The target is a bacterial DUF1330 domain-containing protein, with this sequence: MAKAYIIGQVTVHNPEGYTKYSQHVPATLAQYGGKYLVRGGDCTQLEGTAQGNRRVVIEFASREAAQTWYNSPEYQAILPHRKANSEGHIALVDGFEG

The starting binder is an antibody Fv: VH: QVQLVQSGAEVKKPGASVKVSCKASGYTFTDFLIHWVRQAPGQGLEWMGYIDPFEGIWSYHQNFKDRVTMTRDTSISTAYMELSRLRSDDTAVYYCARTAVMTKGFYGMGIWGQGTTVTVSS VL: DIVMSQSPSSLSASVGDRVTITCKSSQSLSTQGQELYFLAWYQQKPGKSPKLLIYWASKRASGVPDRFSGSGSGTDFTLTISSLQPEDFATYYCQQFLDDDTFGQGTKLEIK

Here is the predicted structure of the unmutated complex.
């Protein structure tokens, strides 16, 4: 089975407001089978312009599992806190099996 | 078994500090927040704040911001709450709790430590 | 802070009774009109840690008997115990987790 990954590149401009989102994300991931591989670790920009000051990579067993999580009532309920307190890009990407 | 086991009871004088420990077992410690909640004798539950053990990021309730410090040591799966400049009205049972996803749709503080009694008296 | 108000403060009832405990928040416990509410209910017996009963206002936690149910929306929430059992005499707390965590003051349920 090909795994799938949520890749986030986010700039947090109101950290206090962002914690209203981030404090709940681990519970939603555990519920839907997501696992952090990168969770706000230090980032060295090797080329190009930095896109966000926070990077996340979340692994799911399948594209369907990731979509179920993203569209879940539990995640969607906290999502407005992220959108209100940060900006950036969230993508779902298929894993390479080779 | 998922467990949170707290340090033993403490008796302190006003002006002192107390540091309560909360040792986690049965799960990956860094995957979940640890909340701290206290309960004064005969009173209700009072949320103090949380720590994200993965990043060491924390958030404190305004009533405790100036006196509380929440930390962790990931090498021993243990969270700590330290409250300084103790007053007699800080006498309470202090709980650590984990946010829970046990089975489908489960959310909230589902796993609690046994509580640590802190008595502040002259 | 979102203020959580419970009523009644205490309640006497008999085994087999249906009881209702209410919880009111100072502001809506959902975001952007979502139908999922950031509200939990806990049971606590003397000398014991709290036990999660209900989350998302209406979902029973694992292992919680089906006589416990939660309902409500917006700012008004209810915990119902449909047929009291001897082990249900305890203090009950609501808790919001939308913006920091705050608890109601508790409702003590005593045997009549």
């Amino acid at each position: 089975m090909a795994k799938a990954y949520i890749i986030g590149q986010v700039t947090v401009h109101n950290p206090e407001g962002y914690t209203k989102y981030s404090q709940h994300v681990p519970a939603t991931l555990a519920q839907y089978g997501g696992k952090y591989l990168v969770r706000g670790g230090d980032c060295t920009q090797l080329e190009g312009t930095a896109q966000g000051n926070r990077r996340v990579v979340i692994e799911f067993a399948s594209r369907e599992a990731a979509q179920t999580w993203y569209n879940s009532p539990e995640y969607q309920a906290i999502l407005p806190h992220r959108k209100a307190n940060s900006e950036g890009h969230i993508a779902l990407v298929d894993g390479f099996e080779g | 078994q998922v467990q949170l086991v707290q340090s033993g009871a403490e008796v302190k004088k006003p002006g002192a500090s107390v540091k309560v420990s909360c040792k986690a077992s049965g799960y990956t410690f860094t995957d979940f927040l640890i909340h701290w909640v206290r309960q004064a004798p005969g009173q209700g539950l009072e949320w103090m704040g949380y720590i994200d053990p993965f990043e060491g990021i924390w958030s404190y309730h305004q009533n405790f911001k100036d006196r509380v410090t929440m930390t962790r040591d990931t090498s021993i799966s243990t969270a700590y709450m330290e409250l300084s400049r103790l007053r007699s009205d800080d006498t309470a049972v202090y709980y650590c709790a984990r946010t829970a996803v046990m089975t489908k749709g489960f959310y909230g503080m589902g796993i609690w430590g046994q509580g640590t009694t802190v008595t502040v008296s002259s | 802070d979102i203020v959580m108000s419970q009523s009644p403060s205490s309640l006497s009832a008999s085994v087999g009774d249906r009881v209702t405990i209410t919880c009111k928040s100072s502001q809506s416990l959902s975001t952007q009109g979502q139908e999922l509410y950031f509200l939990a209910w806990y049971q606590q017996k003397p000398g014991k840690s709290p036990k999660l009963l209900i989350y998302w206002a209406s979902k029973r936690a694992s292992g919680v008997p089906d006589r416990f149910s939660g309902s409500g929306s917006g700012t008004d929430f209810t915990l119902t115990i449909s047929s009291l059992q001897p082990e249900d005499f305890a203090t009950y707390y609501c808790q919001q987790f939308l913006d920091d965590d705050t608890f109601g003051q508790g409702t003590k349920l005593e045997i009549k």

Residues are numbered sequentially along each chain, without an antibody numbering scheme. All structures and outcomes here are computed predictions, and none is a measurement.

The site is mostly helical. Along one stretch of the target, heavy-chain Leu33 and Tyr50 lie against Gln23, with Tyr50 also hydrogen bonding to the Thr19 backbone, and heavy-chain Val101 and Tyr107 cover Ala27. Light-chain Phe97 meets target His24, and light-chain Asp99 forms a salt bridge with target Lys20. A second helical stretch, from target Pro73 to Ile78, faces light-chain Thr31, Leu36, Phe38 and Trp56. The target's strands contribute Arg39, held by heavy-chain Asp52, Phe54 and the Thr30 backbone, and Arg54, which pairs with heavy-chain Glu55.

The first candidate combines heavy-chain p.Gly105Gln and p.Tyr107Leu with light-chain p.Thr31Trp, and together they make predicted binding weaker. The complex cannot be modelled reliably, so we have only the old contacts to reason from. In CDR-H3, Gly105 has no stable partner and Tyr107 rests on target Ala27, while in CDR-L1, Thr31 hydrogen bonds to the backbone of target Ala77. Restricting a glycine, removing an aromatic ring or replacing a small hydroxyl side chain with an indole could each do harm, but the effects cannot be separated. The starting Fv remains the working design.

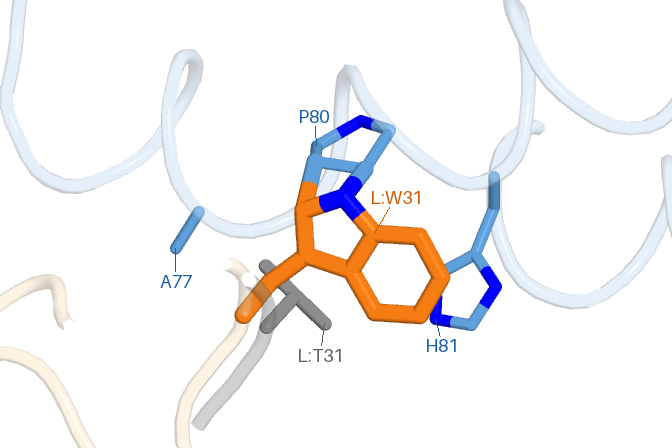
Light-chain p.Thr31Trp, with the old side chain in gray, the new one in orange and target Ala77, Pro80 and His81 in blue. Each close-up shows one of several predicted models, with close polar atoms joined by dashes; the text follows the consensus of the predictions, so the two can differ.

Light-chain p.Lys59Arg, compared with the working design, produces tighter predicted binding. The lysine in CDR-L2 makes no lasting contact, whereas arginine forms a salt bridge with target Glu74. Since the charge is unchanged, the likely advantage is geometric: the guanidinium reaches farther and offers a carboxylate a broader hydrogen-bonding edge. Heavy-chain Tyr50 loses its bond to the target Thr19 backbone, but the balance is favorable and Arg59 is carried forward.

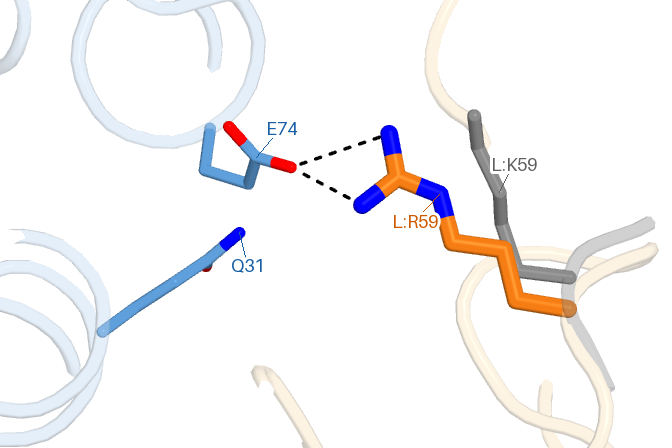
Light-chain p.Lys59Arg, shown with target Gln31 and Glu74.

For heavy-chain p.Glu55Tyr, the computed result is a loss of binding relative to the working design. This CDR-H2 position trades its salt bridge with target Arg54 for a hydrogen bond, and the changes spread. Heavy-chain Tyr50 and Phe54 come away from target Gln23 and Arg39, respectively, and light-chain Asp99 loses its packing against target Lys20. New contacts from heavy-chain Asp31, Leu33 and Val101 evidently do not compensate. My reading is that a bulky, neutral ring here disturbs how the Fv sits. Glu55 stays.

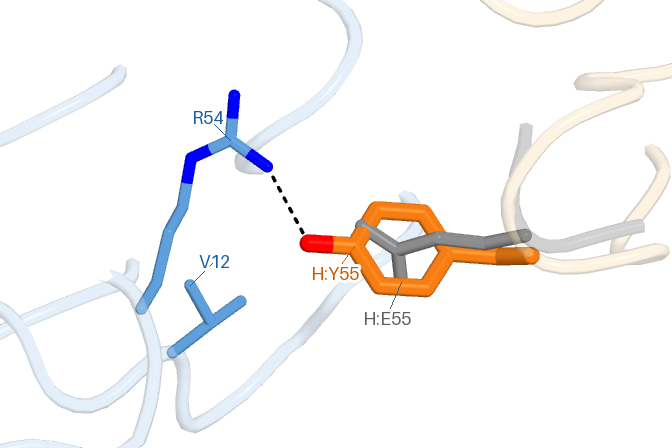
Heavy-chain p.Glu55Tyr with target Val12 and Arg54, the old binder superimposed on the new pose.

Heavy-chain p.Met102Asn makes no appreciable difference to predicted binding. The CDR-H3 methionine only grazes target Ala30 and Gln31, and asparagine just brushes Gln31. Elsewhere, heavy-chain Val101 gains packing against target Ala27, while other contacts lapse, including a hydrogen bond from heavy-chain Tyr107 to target Gln31. The methionine probably buries too little surface for its hydrophobicity to matter, and the mutation is not kept.

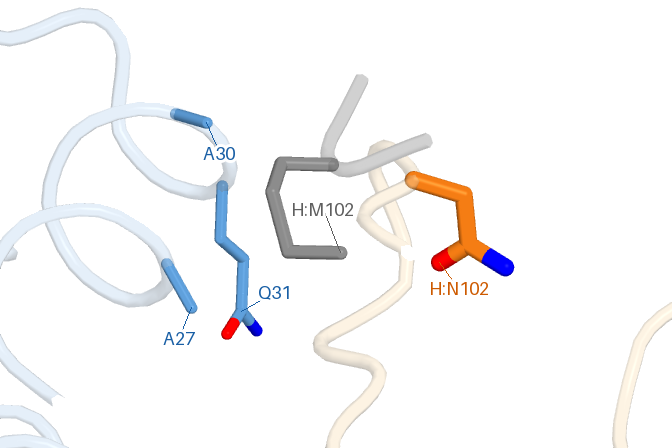
Heavy-chain p.Met102Asn beside target Ala27, Ala30 and Gln31.

Set against the working design, heavy-chain p.Glu55Asp gives equivalent modelled binding. Aspartate keeps the charge but is a methylene shorter, and the salt bridge to target Arg54 disappears, as does the bond between heavy-chain Tyr107 and target Gln31. The bridge therefore looks dispensable, which suggests that the tyrosine's penalty comes from its bulk or from removing the negative charge. The working design keeps glutamate.

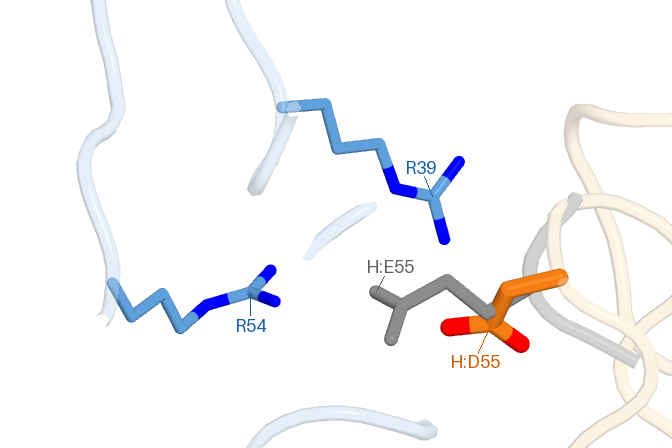
Heavy-chain p.Glu55Asp, shown with target Arg39 and Arg54.

With heavy-chain p.Leu33Phe, the prediction is a large gain in binding over the working design. Leucine at this CDR-H1 position reaches only target Gln23, but phenylalanine lies across Thr19, Ser22 and Gln23, spanning a turn of helix. Its neighbors engage too: heavy-chain His35 hydrogen bonds to target Gln23, heavy-chain Tyr50 settles against target Thr19, and the heavy-chain Asp31 backbone bonds to target Arg39. Even polar side chains offer carbon surface to a flat ring, and the phenylalanine seems to fill space that leucine leaves open. Phe33 joins the working design.

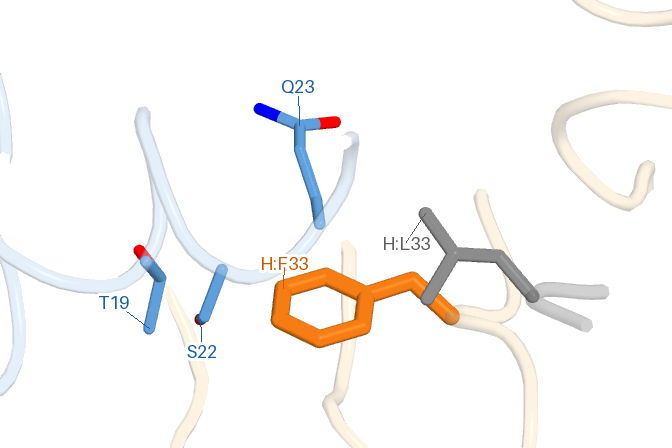
Heavy-chain p.Leu33Phe beside target Thr19, Ser22 and Gln23.

Light-chain p.Gln32Glu leaves predicted binding about the same. Neither the amide nor the acid makes a persistent contact from this CDR-L1 position, so the added charge apparently has nothing to pair with. Gln32 is retained.

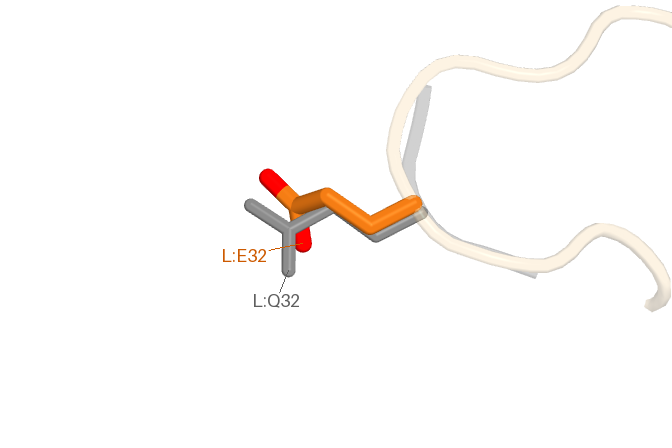
Light-chain p.Gln32Glu, with no target residue near enough to show.

Heavy-chain p.Glu55Asp, now in the Phe33 background, again produces computed binding equivalent to that of the working design. The salt bridge with target Arg54 is lost as before, and this time light-chain Asp100 gains one with target Lys20. That may offer some compensation, although the earlier aspartate candidate holds level without it. The mutation is again set aside.

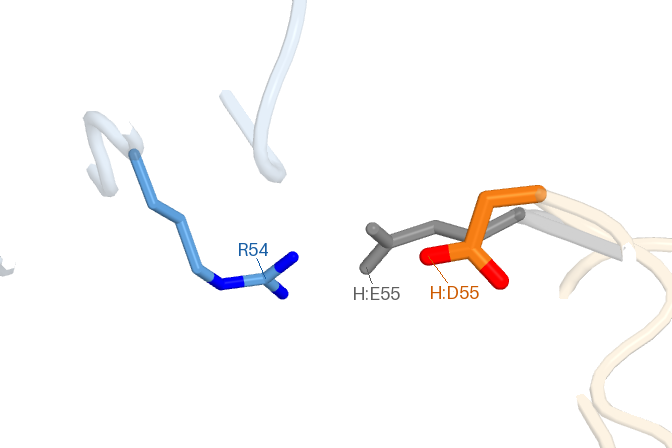
Heavy-chain p.Glu55Asp, shown with target Arg54.

For light-chain p.Gln34Ser, the modelled result is a gain in binding over the working design. The CDR-L1 glutamine lies against target Gln76 and Ala77, and serine keeps only the Ala77 contact, so the contacts alone do not explain the improvement. A short side chain may cost less conformational freedom to hold against the helix, but that is conjecture. Ser34 is carried forward.

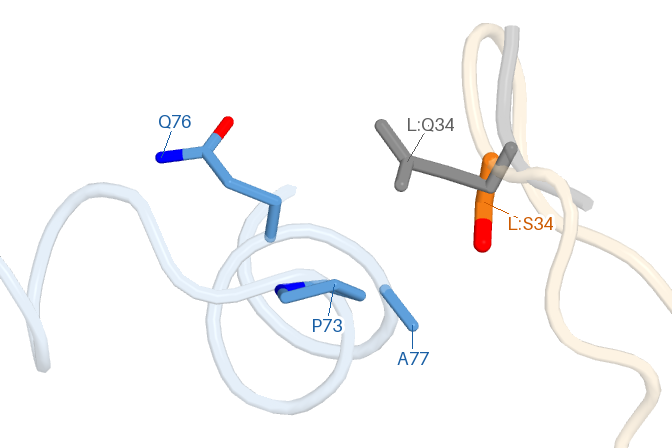
Light-chain p.Gln34Ser beside target Pro73, Gln76 and Ala77.

Heavy-chain p.Asp31Glu, p.Trp58Thr and p.Phe106Gly, one in each heavy-chain CDR, together make predicted binding stronger. Glu31 preserves the backbone hydrogen bond to target Arg39 but gives up the aspartate's salt bridge with it. Position 58 skims target Glu16 both before and after, as position 106 does target Ala27. Nothing in these contacts accounts for the gain. Removing large aromatics that do little at the interface might let the loops settle, but no single mutation can take the credit. All three enter the working design.

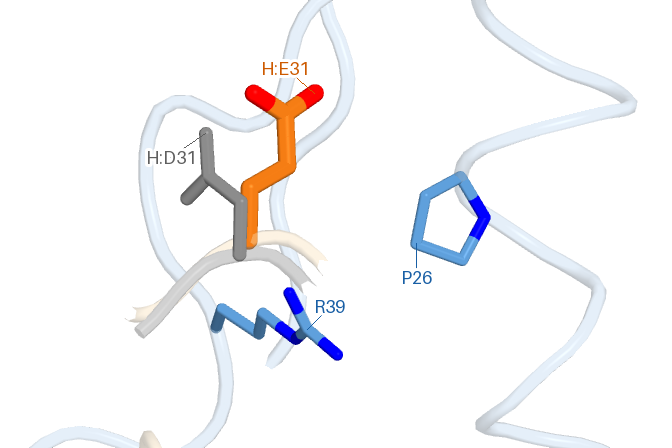
Heavy-chain p.Asp31Glu, shown with target Pro26 and Arg39.

Compared with that design, heavy-chain p.Phe54Asn produces much the same predicted binding. The CDR-H2 phenylalanine leans on target Arg39, whereas asparagine hydrogen bonds to the backbone of that residue. This looks like an even exchange of packing for a polar interaction, and Phe54 stays.

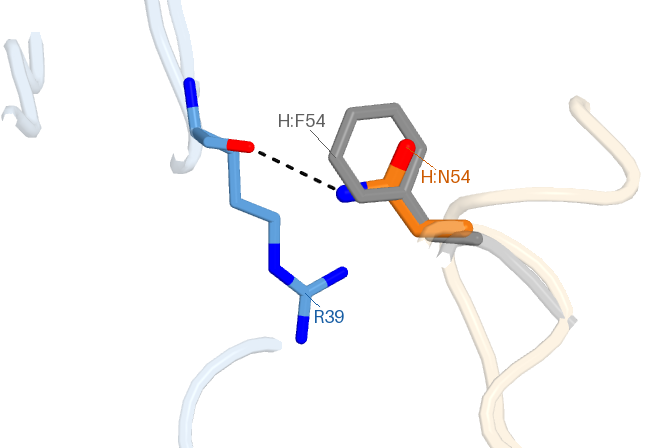
Heavy-chain p.Phe54Asn beside target Arg39.

Computed binding for heavy-chain p.Thr58Val comes out level with the working design. Valine has nearly the shape of threonine, with a methyl in place of the hydroxyl, and both make only glancing contact with target Glu16. The hydroxyl thus seems to contribute little, and the working design is unchanged.

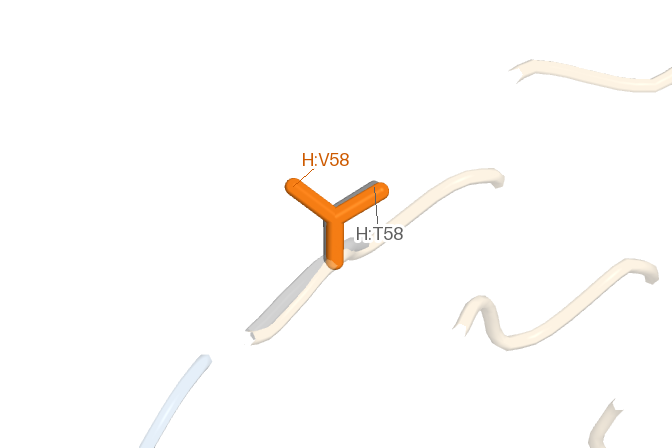
Heavy-chain p.Thr58Val, with no target residue close enough to be drawn.

Heavy-chain p.Thr99Ile makes predicted binding essentially no different. This CDR-H3 threonine is at the limit of contact with target Gln23, and isoleucine adds only a faint approach to Ala27. Heavy-chain Val101 picks up target Ala30, but heavy-chain Ile57 leaves target Pro15 and heavy-chain Tyr107 loses its bond to target Gln31. These shifts may simply cancel, and the mutation is not adopted.

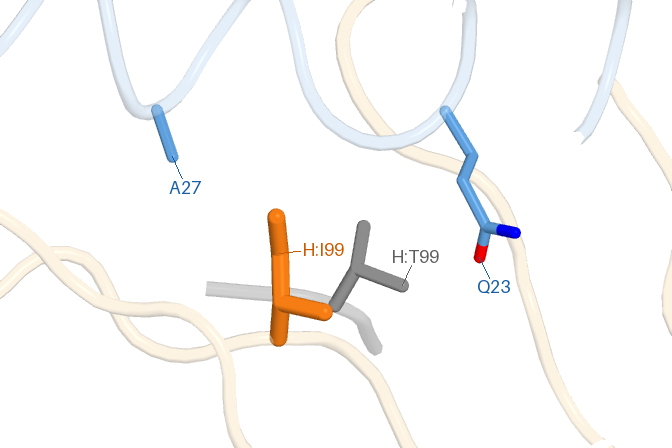
Heavy-chain p.Thr99Ile, shown with target Gln23 and Ala27.

At the same position, heavy-chain p.Thr99Pro gives modelled binding equivalent to that of the working design. The marginal contact with target Gln23 disappears. Proline restricts the backbone and removes its amide hydrogen, so the loop appears to accommodate quite different chemistry here. Thr99 remains.

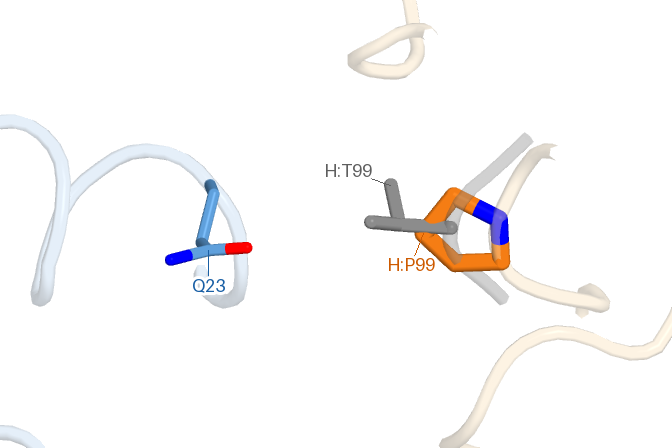
Heavy-chain p.Thr99Pro, shown with target Gln23.

For light-chain p.Gln32Tyr, the binding prediction is parity with the working design. Glutamine now just brushes target Pro80, and tyrosine does no more. Aromatic rings often stack well on proline, but this one seems too peripheral to benefit, in keeping with the neutral result for glutamate here. Gln32 stays.

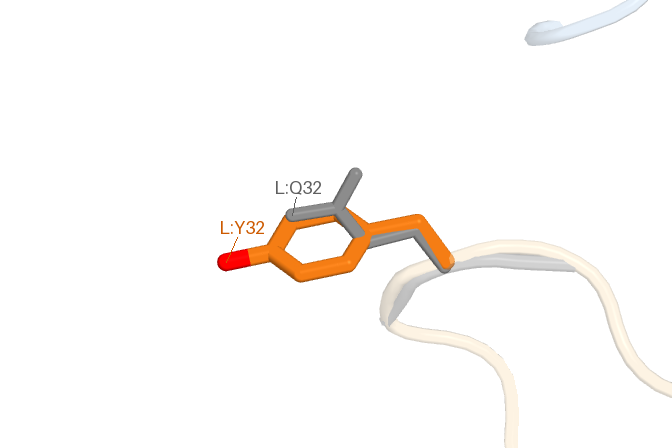
Light-chain p.Gln32Tyr, with no target residue near enough to appear.

Light-chain p.Leu36Ile makes predicted binding weaker. The CDR-L1 leucine fits against target Pro73, Glu74 and Ala77, and isoleucine loses the Glu74 contact. The side chains are isomers, so shape is the likely cause: moving the branch toward the backbone leaves less bulk at the tip to cover the helix. Leu36 is kept.

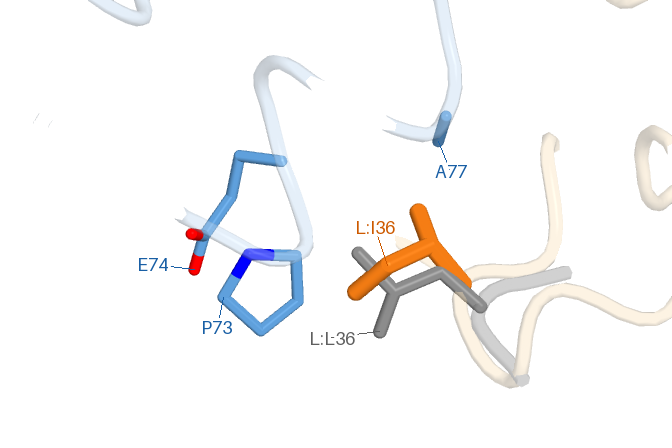
Light-chain p.Leu36Ile beside target Pro73, Glu74 and Ala77.

The best design overall carries heavy-chain p.Asp31Glu, p.Leu33Phe, p.Trp58Thr and p.Phe106Gly with light-chain p.Gln34Ser and p.Lys59Arg. Its interface is modelled with confidence, and its predicted binding is far better than that of the starting Fv.

Its sequence is: VH: QVQLVQSGAEVKKPGASVKVSCKASGYTFTEFFIHWVRQAPGQGLEWMGYIDPFEGITSYHQNFKDRVTMTRDTSISTAYMELSRLRSDDTAVYYCARTAVMTKGGYGMGIWGQGTTVTVSS VL: DIVMSQSPSSLSASVGDRVTITCKSSQSLSTQGSELYFLAWYQQKPGKSPKLLIYWASRRASGVPDRFSGSGSGTDFTLTISSLQPEDFATYYCQQFLDDDTFGQGTKLEIK

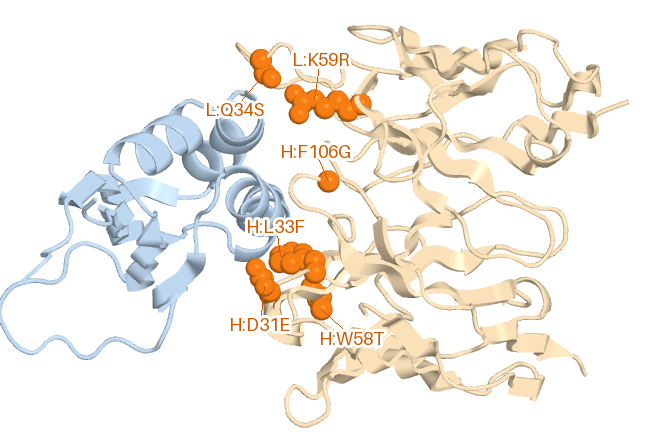
The whole final complex, with the target in pale blue, the binder in pale orange and the side chains that differ from the start as orange spheres.

What the predictions favor against this target is close coverage of both helical stretches. On the first, the clearest preference is for phenylalanine over leucine at heavy-chain 33, lying across target Thr19, Ser22 and Gln23 with hydrogen-bonding support from heavy-chain His35 and Tyr50. The model also places heavy-chain Tyr107 over target Ala27 and Thr28, light-chain Phe97 on target His24 and light-chain Asp99 against target Lys20, although none of these supporting residues is tested alone. On the second stretch, the predictions favor light-chain Arg59 to pair with target Glu74, light-chain Leu36 to fit the helix, and a small serine at light-chain 34 beside target Ala77.

The target's strand arginines appear more accommodating: heavy-chain 54 can offer a ring or an amide, and heavy-chain 55 can be either acid. Heavy-chain Glu31, Thr58 and Gly106 are supported only as a set, and the substitutions tried at light-chain 32 and heavy-chain 99 and 102, on the fringe of the interface, bring no predicted benefit. The changes to avoid are a bulky, neutral tyrosine at heavy-chain 55, a beta-branched isoleucine at light-chain 36, and the combination of heavy-chain Gln105 and Leu107 with light-chain Trp31.